Interviewer: The target is a copper-binding protein from Ideonella: MHVLPRRHLIQATGGSLALLACGLSLAHGSQLGDLTLDHPYAIPSAPGTTEGFAYLRLLRNSGRQTDRLLGGHTPVASAVLIQQREAQTWRSVDGLPIAAQSELPLRHDGAWRLSLQGLKAPLQAGDRFPLTLRFERSGSIELRVWVQQPRHTAA

The starting minibinder is: SPSIFTEEELELMIDALEEMINDLNGQNLQAEQAGDPAEAQRLEIRIQALMRILARVQAELEEIYENQ

All structures and binding effects discussed here are computed, not measured.

In the first trial, what affinity change is expected from L to I at binder position 29?

Designer: A large decrease. L29, on helix 1, rests against the target's E142, L143 and R144. Isoleucine keeps no lasting contact there, and the binder shifts. The two are equally large and similarly hydrophobic, so shape probably matters: isoleucine branches closer to the backbone. The starting design remains the parent sequence.

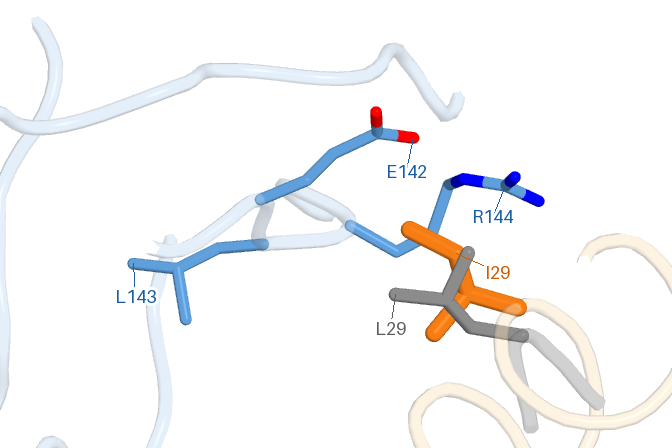
L to I at position 29 beside target E142, L143 and R144, with the old side chain gray, the new one orange and target residues blue. In every panel, a dashed line is a polar contact in that particular model; a bond that most other predictions lack is treated as absent in the text.

Interviewer: Would E to I at position 11 disrupt binding?

Designer: Yes, predicted binding weakens. E11, on helix 1, makes a backbone hydrogen bond to target R151, whereas isoleucine only grazes that residue. The new side chain may alter how this stretch of helix sits. E11 stays.

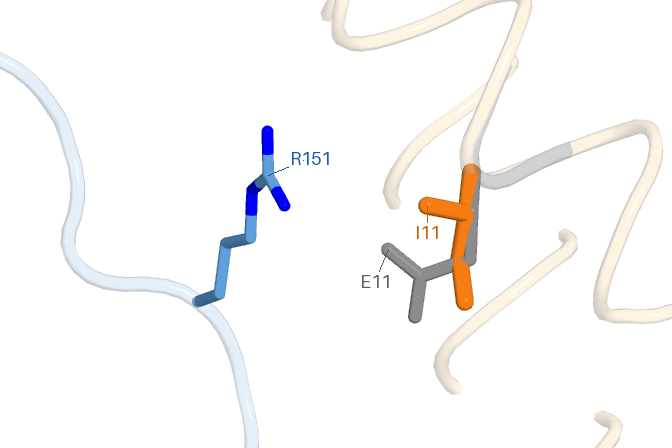
E to I at position 11 near target R151, with the old binder overlaid on the new pose.

Interviewer: Evaluate N to F at position 22 with E to Y at position 44: better binder, worse, or equivalent?

Designer: Far worse, by prediction. N22 on helix 1 lies against target H39 and W146, and E44 on helix 2 forms a salt bridge with target R128. The variant has no reliable placement on the target. Added bulk or lost charge could be responsible, and neither change is kept.

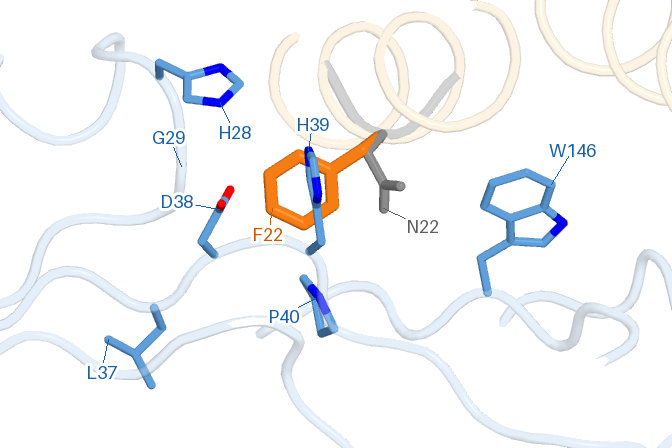
N to F at position 22, overlaid on the parent's pose, near target H39, P40 and W146.

Interviewer: Is binding lower or higher after N to S at position 28 and Q to R at position 30?

Designer: Higher, as modelled. On helix 1, serine gives up N28's hydrogen bond to target R144, while position 30 goes from brushing target L26 to brushing target G29 and S30. Elsewhere, binder E44 gains a salt bridge with R144, which may explain the improvement. Neither change can be credited alone, and both enter the parent sequence.

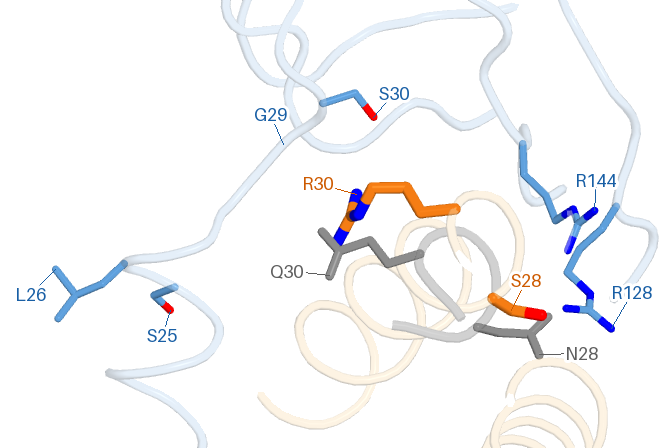
N to S at position 28 and Q to R at position 30, with target L26, G29, S30 and R144.

Interviewer: What is expected of affinity with E to L at position 44?

Designer: A large decrease. Leucine still leans on target R128 but cannot replace glutamate's salt bridges to R128 and R144. A new hydrogen bond from binder E19 to target H39 does not compensate. Negative charge seems important beside these arginines, and E44 stays.

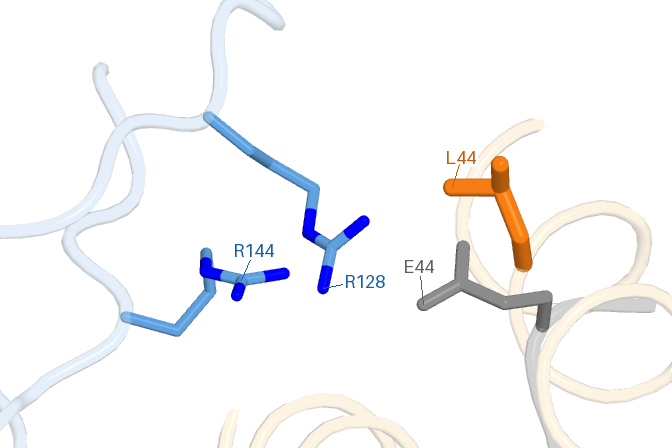
E to L at position 44, with target R128 and R144.

Interviewer: Would E to K at position 62 disrupt binding?

Designer: No, predicted binding looks undisturbed. E62, on helix 2, only skims target H152, and lysine makes no persistent contact, so there is apparently little to lose. The parent sequence is unchanged.

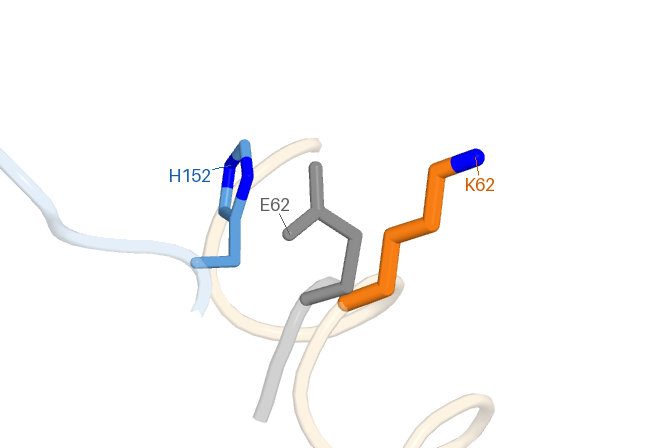
E to K at position 62, with target H152.

Interviewer: Is N to H at position 22 better, worse, or equivalent?

Designer: A better binder is predicted. In the current parent sequence, N22 touches target H39 and hydrogen bonds to the backbone of H39 and P40. Histidine instead nestles against target H39, W146 and Q148 and hydrogen bonds to Q148, while binder E19 gains a hydrogen bond to H39. A compact polar ring may suit this site by combining packing with hydrogen bonding. H22 is carried forward.

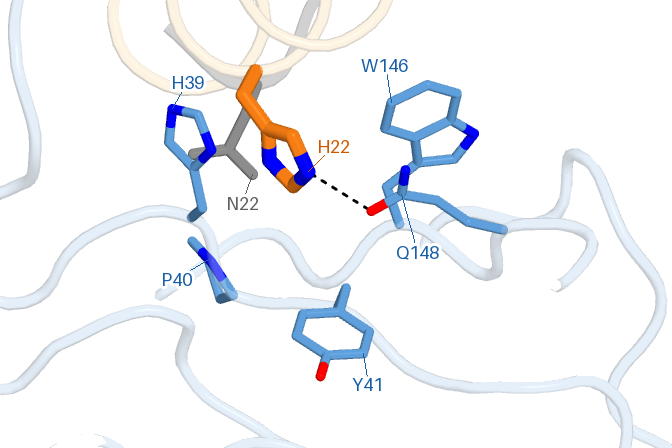
N to H at position 22, with target H39, P40, W146 and Q148.

Interviewer: Is binding lower or higher after E to K at position 18 and Y to R at position 65?

Designer: Much lower, in the prediction. E18 on helix 1 lies against target W146, hydrogen bonds to Q148 and pairs with the charge of R151. Y65 on helix 2 rests on target H152. The variant finds no dependable binding arrangement. Repulsion between lysine and R151 is plausible, though this trial cannot separate the changes. Both are dropped.

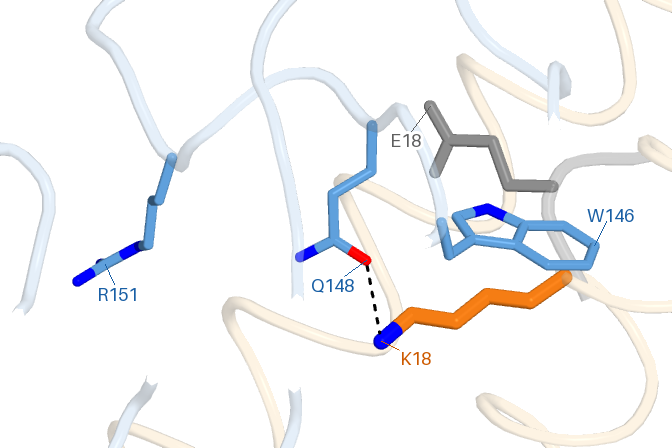
E to K at position 18, with target W146, Q148 and R151.

Interviewer: What affinity change is expected for I to K at position 21?

Designer: A large decrease. I21, on helix 1, presses against the ring of target W146. With lysine, no convincing complex emerges, probably because a charged group is costly to bury at a hydrophobic contact. I21 stays.

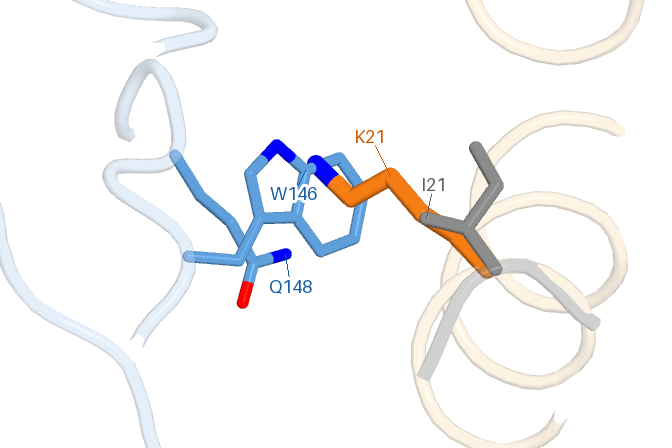
I to K at position 21, overlaid on the parent's pose, with target W146 and Q148.

Interviewer: Would H to Y at position 22 with L to K at position 29 disrupt binding?

Designer: Yes, severe disruption is predicted, and the binder's placement becomes uncertain. Tyrosine may be too large for histidine's place among target H39, W146 and Q148, while lysine brings positive charge to where leucine meets target E142, L143 and R144. Either could do the damage, and neither is kept.

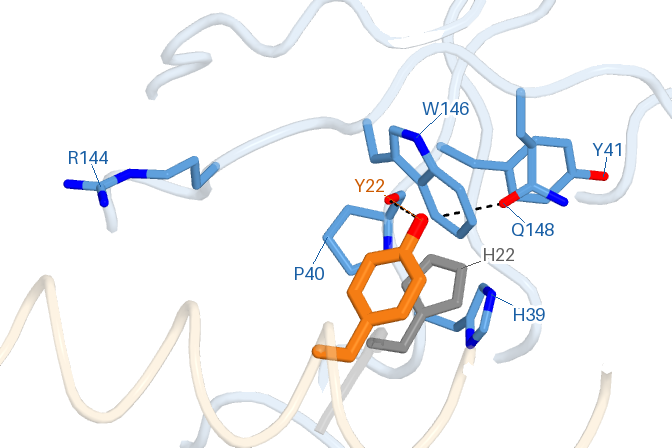
H to Y at position 22, with target H39, W146 and Q148.

Interviewer: How does I to L at position 14 with E to R at position 32 compare: better, worse, or equivalent?

Designer: It is computed to bind far worse. On helix 1, I14 sits against target R151 and E32 forms a salt bridge with target R144. The variant has no well-defined position on the target. Arginine facing arginine is a likely problem, but the leucine may contribute too. The parent sequence stands.

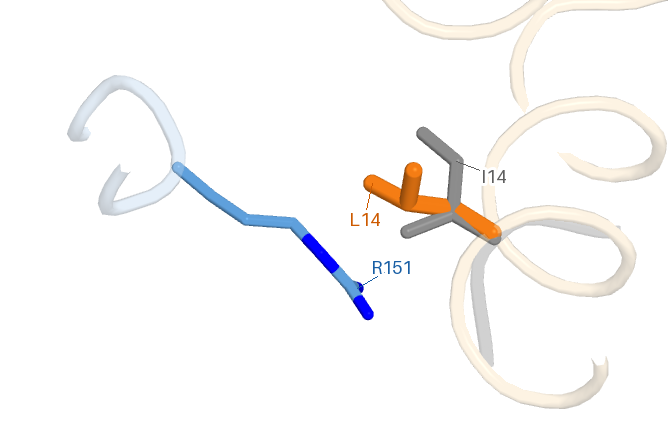
I to L at position 14, overlaid on the parent's pose, with target R151.

Interviewer: Is binding lower or higher after Q to N at position 48?

Designer: Neither; the prediction is essentially the same. Both amides only graze target R128 from helix 2, so their length seems unimportant. Q48 stays.

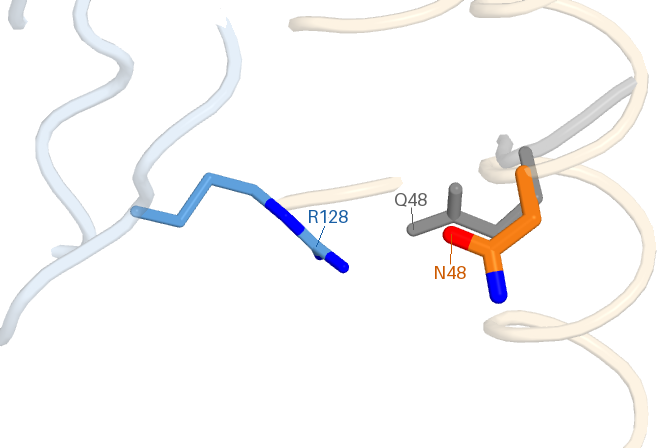
Q to N at position 48, with target R128.

Interviewer: What is the expected affinity change for G to Q at position 26?

Designer: An increase. Glycine makes no lasting contact from helix 1, whereas glutamine lies along target R144 and hydrogen bonds to its backbone. Binder N25 also settles against R144, and binder S28 gains a hydrogen bond to it. Glutamine probably fills unused space, and it may steady the helix as well. Q26 joins the parent sequence.

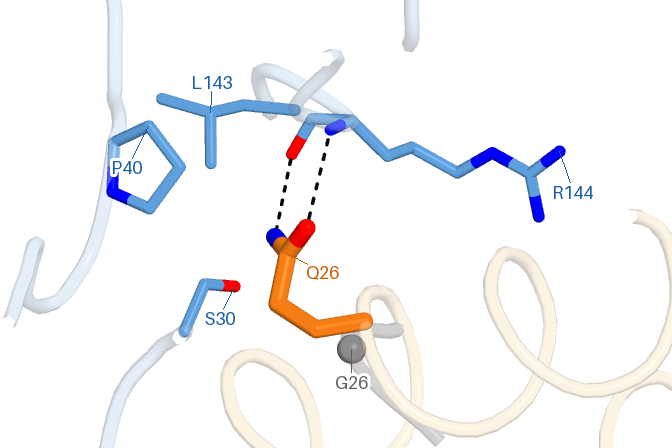
G to Q at position 26, with target S30, P40, L143 and R144.

Interviewer: Would L to A at position 29 disrupt binding?

Designer: Yes, predicted binding falls sharply, and no reliable complex is found. Alanine's methyl group is probably too short to replace leucine against target E142, L143 and R144. Together with the isoleucine result, this suggests that both reach and shape matter. L29 stays.

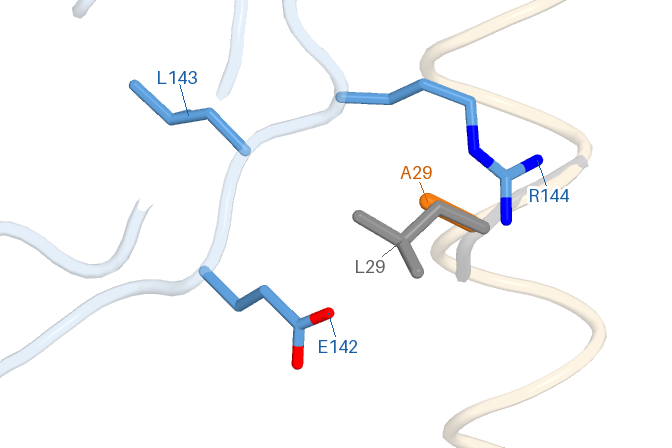
L to A at position 29, overlaid on the parent's pose, with target E142, L143 and R144.

Interviewer: Evaluate E to D at position 19 with D to N at position 23: better, worse, or equivalent?

Designer: About equivalent, as modelled. On helix 1, D19 loses E19's hydrogen bond to target H39 but still touches it and keeps the salt bridge with target R57. Position 23 makes only glancing contacts around target G29 either way. Neither change is adopted.

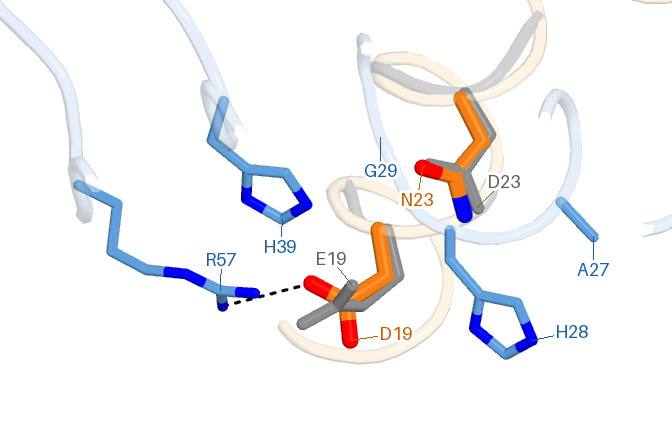
E to D at position 19 and D to N at position 23, with target G29, H39 and R57.

Interviewer: Is binding lower or higher after D to A at position 23?

Designer: Neither; computed binding is about the same. D23 merely brushes target H28 and G29, so alanine's lack of a lasting contact seems to cost little. The parent sequence keeps D23.

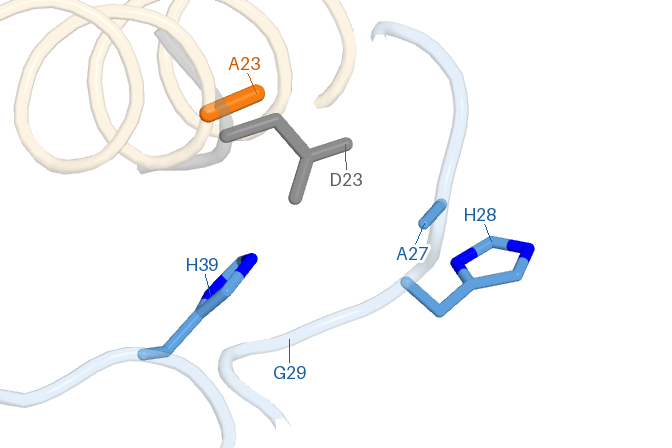
D to A at position 23, with target A27, H28, G29 and H39.

Interviewer: What affinity change is expected for E to V at position 32 with I to L at position 47?

Designer: A large decrease. Valine loses the salt bridge to target R144, and binder Q26 stops resting against that arginine. Leucine on helix 2 meets target R128 more fully than isoleucine does, and binder N25 gains a hydrogen bond to R144's backbone, but these do not compensate. The lost charge pair is a likely cause, though neither change is isolated. Both are dropped.

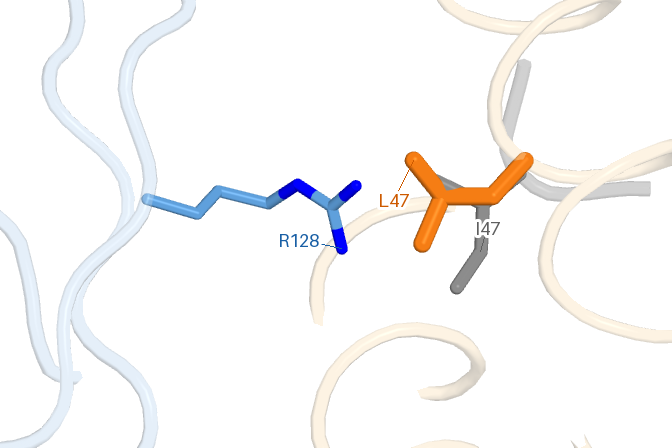
I to L at position 47, with target R128.

Interviewer: Which design is best overall?

Designer: The one carrying N to S at position 28, Q to R at position 30, N to H at position 22 and G to Q at position 26. It has a confidently modelled interface and is predicted to bind far better than the start. Its sequence is: SPSIFTEEELELMIDALEEMIHDLNQQSLRAEQAGDPAEAQRLEIRIQALMRILARVQAELEEIYENQ

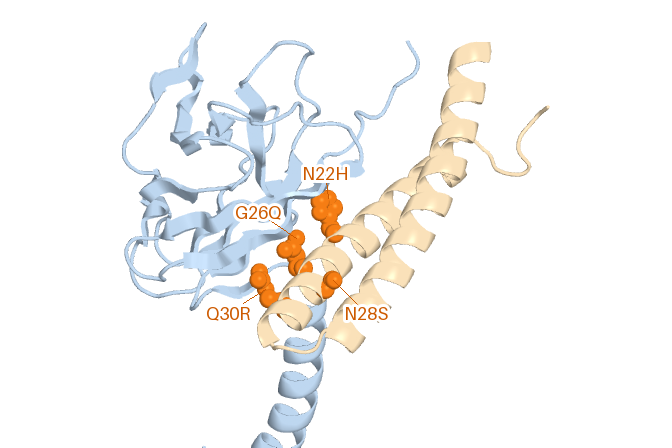
The final complex, with the target pale blue, the binder pale orange and side chains that differ from the start as orange spheres.

Interviewer: What does this target want from a binder?

Designer: The predictions favor hydrophobic contacts flanked by acidic side chains. Binder I21, M51 and L54 cover target W146, and leucine at position 29 fits the target strand from E142 to R144. Binder D15 and E18 pair with target R151, E19 with target R57, E32 with target R144, and E44 with target R128 and R144. They also favor polar residues that both pack and hydrogen bond: histidine at position 22 and glutamine at 26.

They argue against isoleucine or alanine at 29, lysine at 21, leucine at 44 and isoleucine at 11. Larger rings at 22, positive charge at 18 and losing the acid at 32 also look risky, though that evidence comes only from paired changes. Positions 19, 23, 48 and 62 tolerate the changes tried.